User: The target is PreQ(1) synthase from Chloroflexota: MLRCYDPSALSRCDAMIQADIKTIPNAKSLRTYTVTLTYPAFRCRYEMEPEKTNFAVMTITYAPNEVIFDFPSFMAYLRSFEDTPISLESAANRVLDDMFERLRPIWARVHVRTEREHGVVIEIAAEHGQPVR
The starting design is a 68-residue minibinder: DRARITVELSDDGYTITFTLDGEPMEVTSEGGPPNYALIIQILEWFIDESDEPLEDARELLRELRRRA

The two are predicted to dock like this:
Amino acid sequence: MLRCYDPSALSRCDAMIQADIKTIPNAKSLRTYTVTLTYPAFRCRYEMEPEKTNFAVMTITYAPNEVIFDFPSFMAYLRSFEDTPISLESAANRVLDDMFERLRPIWARVHVRTEREHGVVIEIAAEHGQPVR
Amino acid sequence: DRARITVELSDDGYTITFTLDGEPMEVTSEGGPPNYALIIQILEWFIDESDEPLEDARELLRELRRRA
């Protein structure tokens, strides 16, 4: 399931997305712990039909190193996908890439779940770094 | 559907659960003691996003600032 992270792709995916993820210091850097955000209102646009909104639940887990995300900026970042034509696969990987560029975590995972018509469920997971327990 | 936020603390982290505009959101931390700086930011963000007075959330924010 793990995908190899390609840093060179970051510069090609920046059109509408606000990758200004700000940080605050990690006061608990002596411990290895995780932070998980469950964001059920993730939205982007279909690449081939950009007038249509693609909805998903995005669950983001990371193990902070020296910094943690500034919460207001991270929420603004996630909301910035709303008008972006991008597949859910690419969105998950873009969030992972941007998190590694800006937060330099020990480990991070981005999980995306969406339900399609006829009860089909699609799940995507992107992960990088040294997993914590 | 009114905005609501709860914070559950433990020795091994926290769970923050909130509903804004009818959508449930959750932030958890596991594996270490609570990082109050992040919890405080989440509460501040929630209060700013809601436009409601949110007196219970504001009182909780004051308490968490005392612990930080």
């Amino acid at each position: 399931m793990l995908r190899c992270y390609d840093p060179s792709a970051l510069s090609r995916c920046d059109a509408m997305i606000q990758a200004d993820i700000k940080t605050i210091p990690n006061a608990k850097s002596l411990r290895t712990y995780t932070v998980t955000l469950t964001y059920p209102a993730f939205r982007c646009r279909y690449e081939m039909e950009p007038e249509k909104t693609n909805f998903a639940v995005m669950t983001i887990t990371y193990a902070p190193n020296e910094v943690i995300f500034d919460f207001p900026s991270f929420m603004a970042y996630l909301r910035s996908f709303e008008d972006t034509p991008i597949s859910l696969e690419s969105a998950a990987n873009r969030v992972l890439d941007d998190m590694f560029e800006r937060l330099r975590p020990i480990w991070a995972r981005v999980h995306v779940r969406t339900e399609r018509e006829h009860g089909v469920v699609i799940e995507i997971a992107a992960e990088h770094g040294q997993p914590v327990r | 559907d009114r905005a609501r936020i709860t914070v559950e603390l433990s020795d091994d982290g926290y769970t923050i659960t909130f509903t804004l505009d009818g959508e449930p959101m959750e932030v958890t931390s596991e594996g270490g003691p609570p990082n109050y700086a992040l919890i405080i930011q989440i509460l501040e963000w929630f209060i700013d996003e809601s436009d409601e007075p949110l007196e219970d959330a504001r009182e909780l924010l004051r308490e968490l600032r005392r612990r930080a």
Where do they meet?

Model: The binder's third strand pairs with the target strand running from Thr34 to Thr38. Its first helix covers target Ile68, Phe69, Phe71, Pro72 and Met75, and the loop between strand and helix lies near target Lys28, Arg31 and Tyr33. All structures and binding effects here are computed predictions, not measurements.

User: What's the likely effect of G32S with A37L?

Model: Likely no real change. Ser32 settles against target Arg31 and Tyr33, which glycine only grazes, while Leu37, like alanine, hardly reaches target Ile24. Binder Asn35 and Leu38 each lose a contact, perhaps offsetting the gain. The start remains the working design.

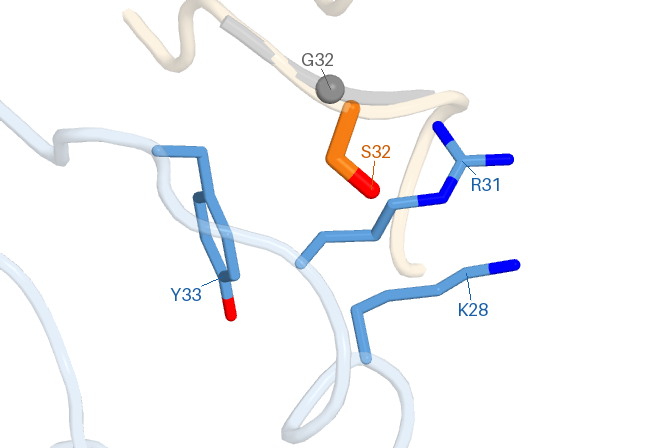
G32S beside target Lys28, Arg31 and Tyr33, with the old side chain gray, the new one orange and target residues blue. Dashes in these pictures mark polar contacts in a single prediction; the description keeps to bonds found in a majority of the models.

User: Is F18L with E49D deleterious to binding?

Model: No, it is predicted to be neutral, and neither is kept. Leu18 gives up a faint touch on target Phe71, and the shorter Asp49 loses the salt bridge to target Arg79, suggesting that bridge is dispensable.

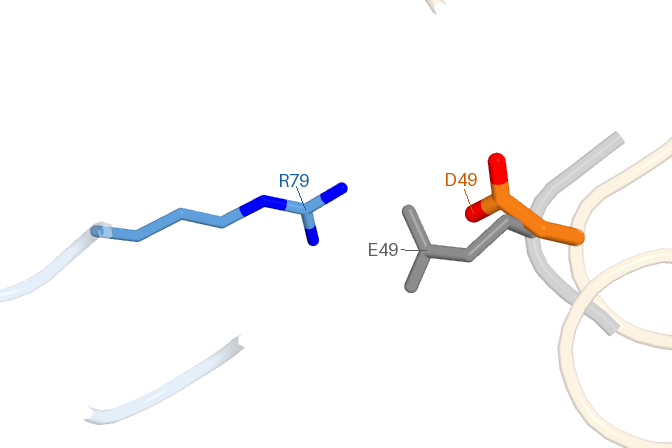
E49D with target Arg79.

User: Up, down or flat: binding after P24M and V27Y?

Model: Down, in the prediction. Tyr27 extends valine's contact with target Phe71 to Val35, Leu37 and Phe69, but Met24 loosens from target Pro40, and binder Ser29, Pro33 and Asn35 lose contacts. The bulky ring may displace the strand and loop.

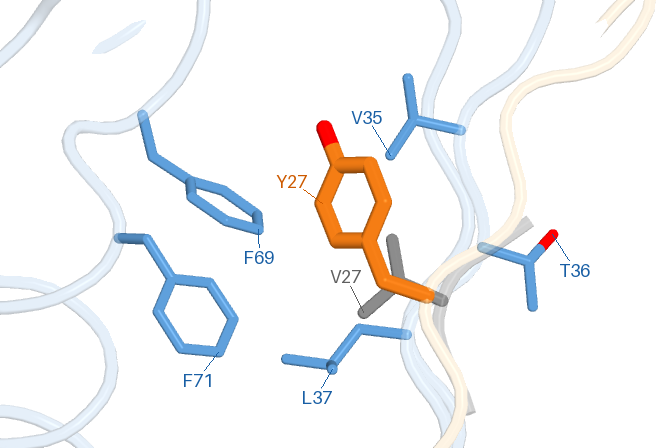
V27Y among target Val35, Leu37, Phe69 and Phe71.

User: What should S29T with L38R do?

Model: Likely cause a large loss in binding. Thr29 trades a hydrogen bond to the target's Thr34 backbone for contact with Tyr33. Arg38 still meets target Ile68 and Phe69 and bonds to the latter's backbone, but leaves Val35. A charge in this hydrophobic patch is plausibly costly.

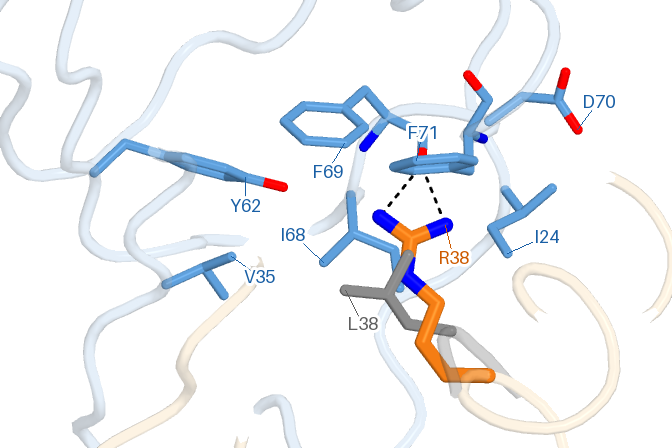
L38R near target Val35, Ile68 and Phe69.

User: Does N35L with I42V hurt binding?

Model: Yes, it is predicted to. Leu35 keeps target Lys28 and adds Tyr33, and Val42 still meets target Phe71. Removing a polar group or shrinking the helix side chain could be responsible; this mutant cannot separate them.

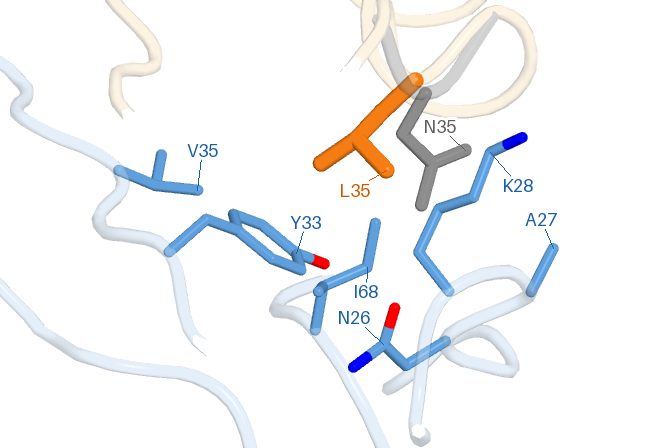
N35L near target Lys28 and Tyr33.

User: Up, down or flat after L38F and S50A?

Model: Predicted binding is flat, so neither is retained. Phe38 keeps target Ile68 and Phe69 and exchanges Val35 for Ile24 and Phe71, so the patch seems to accept a larger hydrophobe. Binder position 50 has no lasting contact either way.

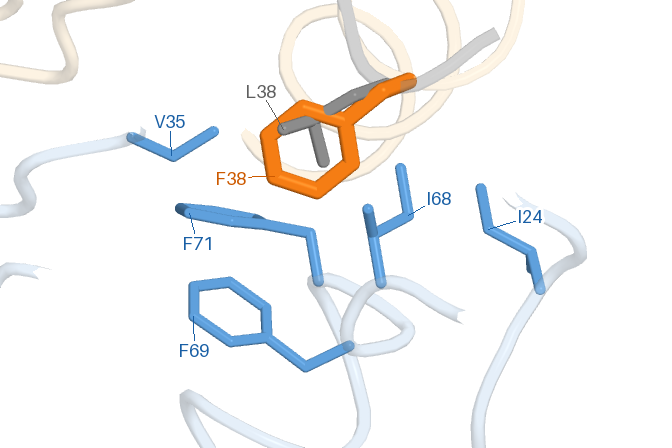
L38F among target Ile24, Ile68, Phe69 and Phe71.

User: What's the likely effect of E30W with P33S?

Model: Likely a loss in binding. Trp30 preserves the backbone bond to target Thr34 and adds nothing. Ser33 replaces proline's contact with target Arg31 by a hydrogen bond to Lys28, but may leave the loop floppier.

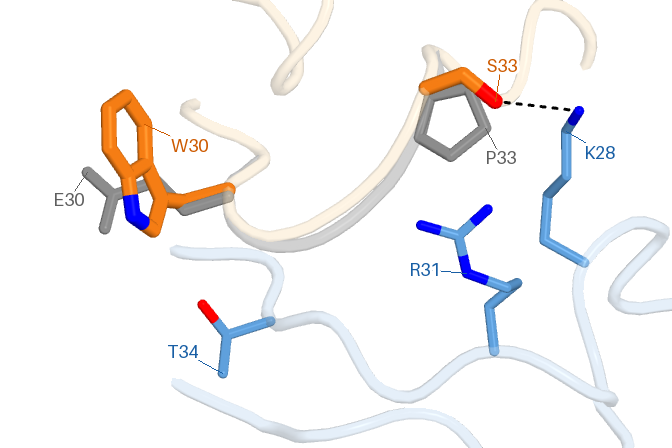
E30W and P33S with target Lys28, Arg31 and Thr34.

User: Is G31A with P34I deleterious?

Model: Yes, according to the prediction. Before and after, binder position 31 only brushes target Thr32 and Tyr33, and position 34 target Lys28. Contacts don't explain the drop; glycine and proline may set the loop's shape.

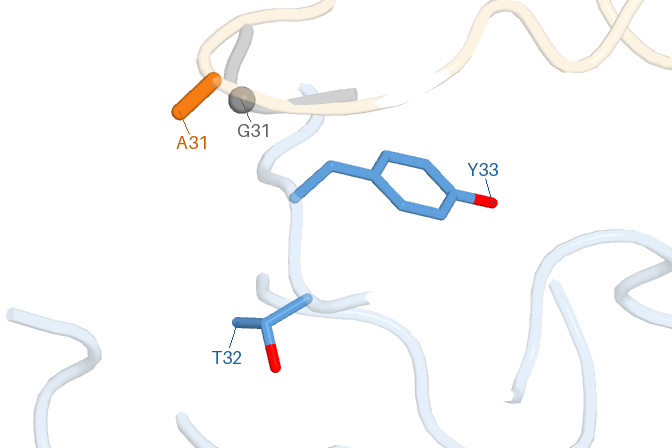
G31A beside target Thr32 and Tyr33.

User: Which way does binding go after E26F and P34W?

Model: Sharply down, in the model. Phe26 keeps the backbone bond to target Thr38 and now leans on that residue too. Trp34 still only skims target Lys28, which binder Asn35 leaves. Replacing Pro34 is again a suspect, though never tested alone.

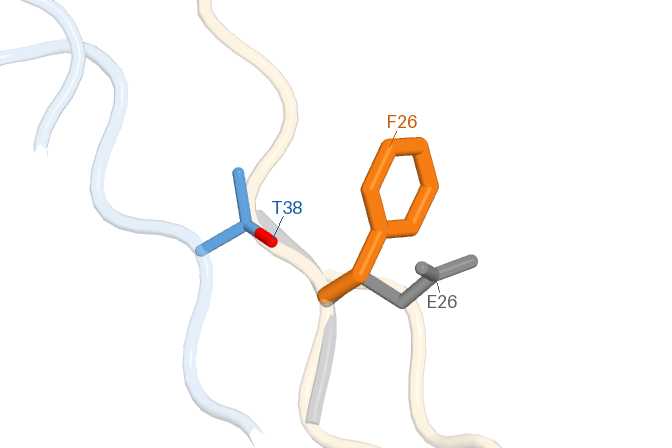
E26F with target Thr38.

User: What do you expect from E30D with L38V?

Model: Likely weaker binding. Asp30 maintains the backbone bond to target Thr34, but Val38 loses leucine's snug fit against target Val35, Ile68 and Phe69, merely grazing Ile24 and Ile68. Valine is probably too short for this patch.

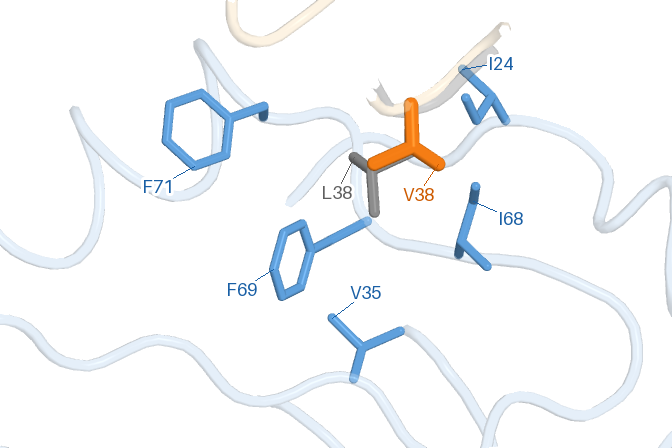
L38V near target Ile24, Val35, Ile68 and Phe69.

User: Is P24L with N35Q harmful to binding?

Model: No, it is computed to be neutral, and the start stands. Gln35 gains hydrogen bonds to target Asn26, Tyr33 and the Ala27 backbone. Against that, Leu24 slips from target Pro40, and binder Ser29, Pro33 and Leu38 each shed a contact.

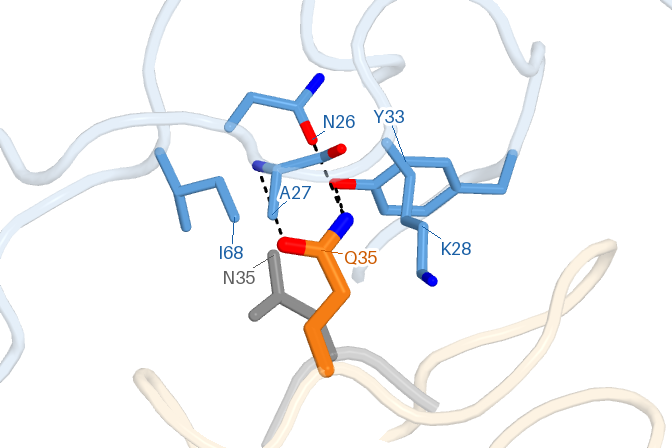
N35Q among target Asn26, Ala27, Lys28 and Tyr33.

User: Up, down or flat after F18A and T28S?

Model: Flat, as modeled, and neither is adopted. Ala18 forfeits only a marginal contact with target Phe71. Ser28 holds target Thr36 through the backbone, just as threonine does.

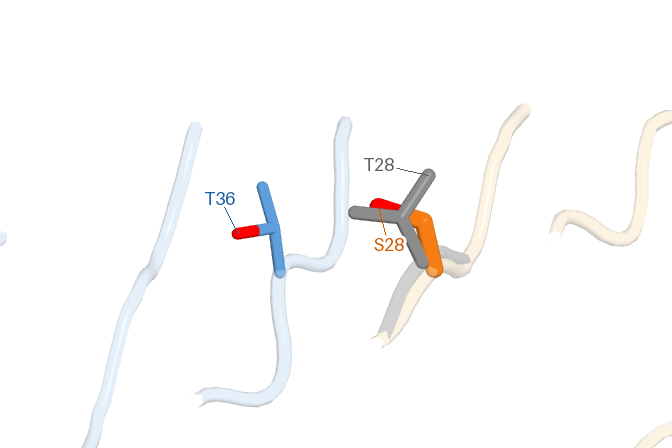
T28S with target Thr36.

User: What's the likely effect of E23D with T28R?

Model: Likely a gain in binding, and this mutant becomes the working design. Asp23 leaves target Ala41 and lightly touches Pro40, Arg28 keeps the backbone bond to target Thr36, and binder Phe18 closes onto target Phe71. These small shifts don't clearly explain the gain or single out either substitution.

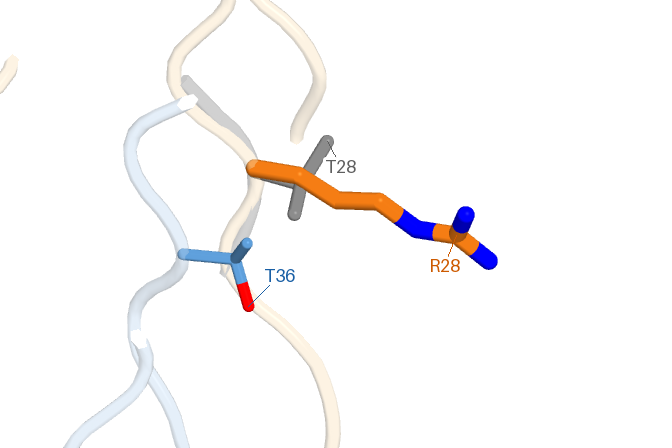
T28R with target Thr36.

User: Is E30V with L54Q deleterious on that background?

Model: No, the prediction is neutral, so neither is added. Val30 retains the backbone bond to target Thr34, and binder position 54 stays off the interface. Binder Asn35 loses the hydrogen bonds it makes to target Asn26 and Tyr33 in the working design, without evident cost.

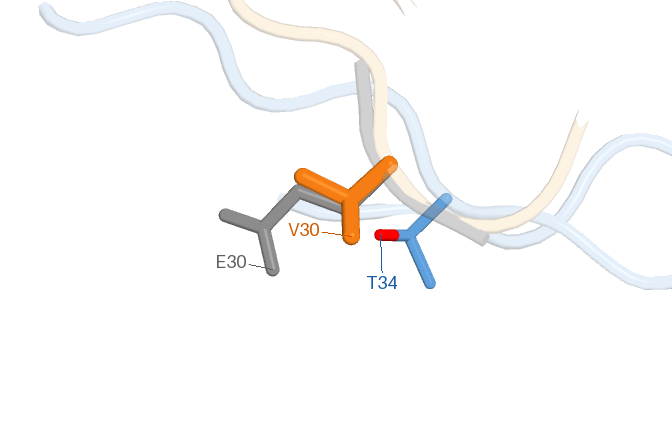
E30V with target Thr34.

User: Up, down or flat after G32A and N35D?

Model: Predicted binding is up, and both join the working design. Ala32 nestles against target Lys28, Arg31 and Tyr33, where glycine only brushes Tyr33. Asp35 swaps hydrogen bonds with target Asn26 and Tyr33 for one to the Ala27 backbone, staying against Lys28. Closer packing and a negative charge beside lysine could both contribute.

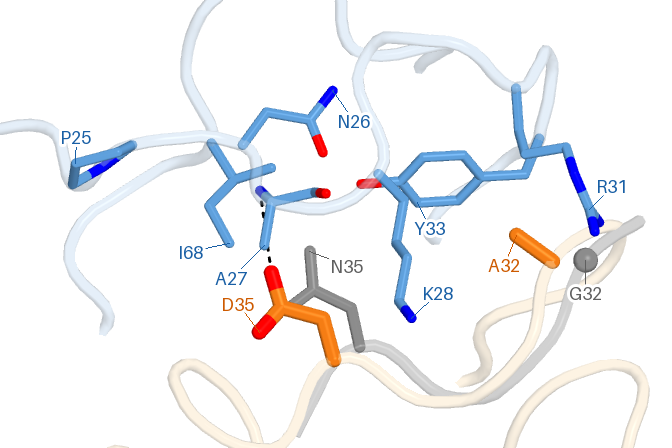
G32A and N35D near target Asn26, Ala27, Lys28, Arg31 and Tyr33.

User: What should P24I with E49K do?

Model: Likely little, so the working design holds. Ile24 only grazes target Pro40, as proline now does. Lys49 loses the salt bridge to target Arg79, but binder Asp21 takes it over, possibly compensating.

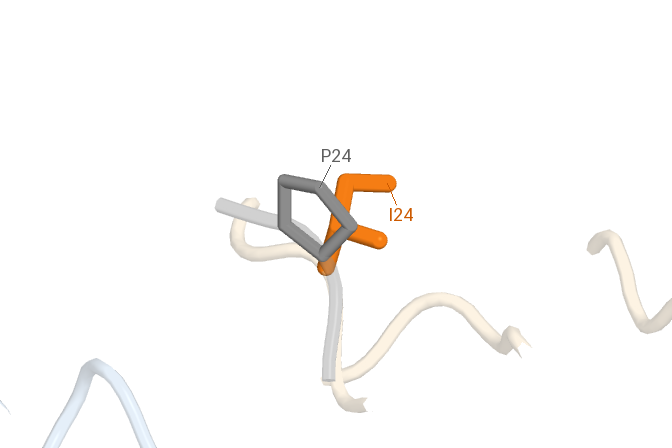
P24I, with no target residue close enough to draw.

User: Does R4S with E26Q impair binding?

Model: No, it is expected to be neutral, and both are dropped. Binder position 4 has no stable target contact, and Gln26 preserves the backbone bond to target Thr38, so glutamate's charge seems unnecessary.

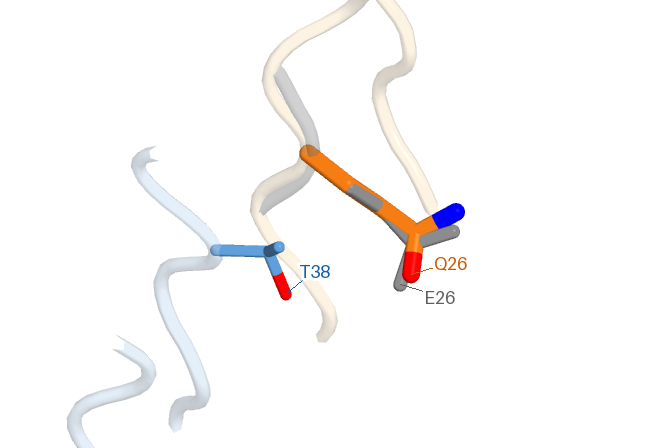
E26Q with target Thr38.

User: Up, down or flat after D23L and M25I?

Model: Flat in the prediction, so neither is kept. Leu23 adds target Ala41 to the Pro40 contact, while Ile25 keeps target Tyr39 and Pro40 but no longer reaches Met75. Gain and loss may cancel.

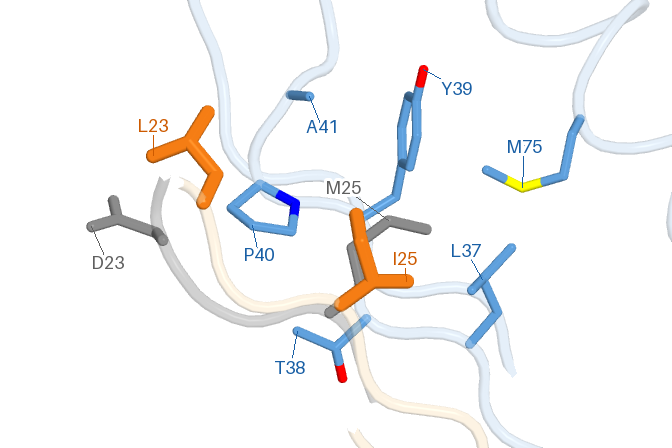
D23L and M25I near target Tyr39, Pro40, Ala41 and Met75.

User: Which design is best overall?

Model: The one carrying E23D, T28R, G32A and N35D, predicted to bind far better than the start: DRARITVELSDDGYTITFTLDGDPMEVRSEGAPPDYALIIQILEWFIDESDEPLEDARELLRELRRRA

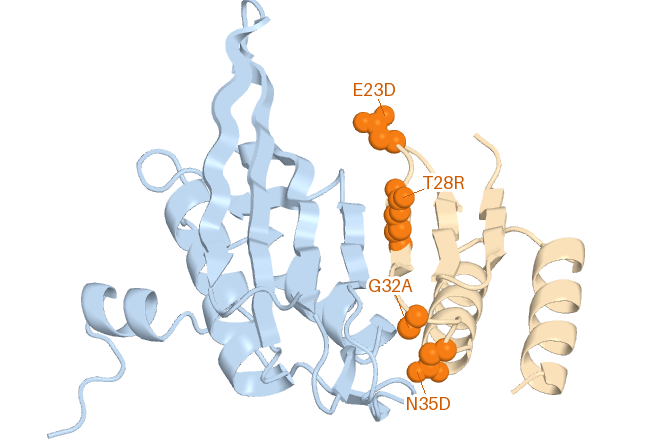
The final complex, target pale blue and binder pale orange, with side chains that differ from the start as orange spheres.

User: What does this target want from a binder?

Model: The predictions favor a paired strand beside a hydrophobic face. Binder positions 26, 28 and 30 bond through their backbones to target Thr38, Thr36 and Thr34, and each accepts more than one side chain.

Binder Phe18, Val27, Ile42 and Trp45 gather around target Phe71, with Trp45 also covering Pro72 and Met75, and binder Met25 lies against target Tyr39, Pro40 and Met75. Binder Gln41 hydrogen-bonds to target Asp70 and the Phe71 backbone. Gln41 and Trp45 are never varied, so their importance is inferred from contacts. Binder position 38 suits a sizable hydrophobe, leucine or phenylalanine, against target Ile68 and Phe69.

Near target Lys28, the favored loop pairs a small Ala32 with an acidic Asp35. Asp23 with Arg28 is also favored, for unclear reasons, while the salt bridge from binder Glu49 appears optional.

Because substitutions come in pairs, the cautions are tentative: avoid arginine or valine at binder position 38, leucine at 35 with valine at 42, aromatics at 26, 27 or 30, and replacing Gly31, Pro33 or Pro34. Extra contacts alone do not assure better predicted binding.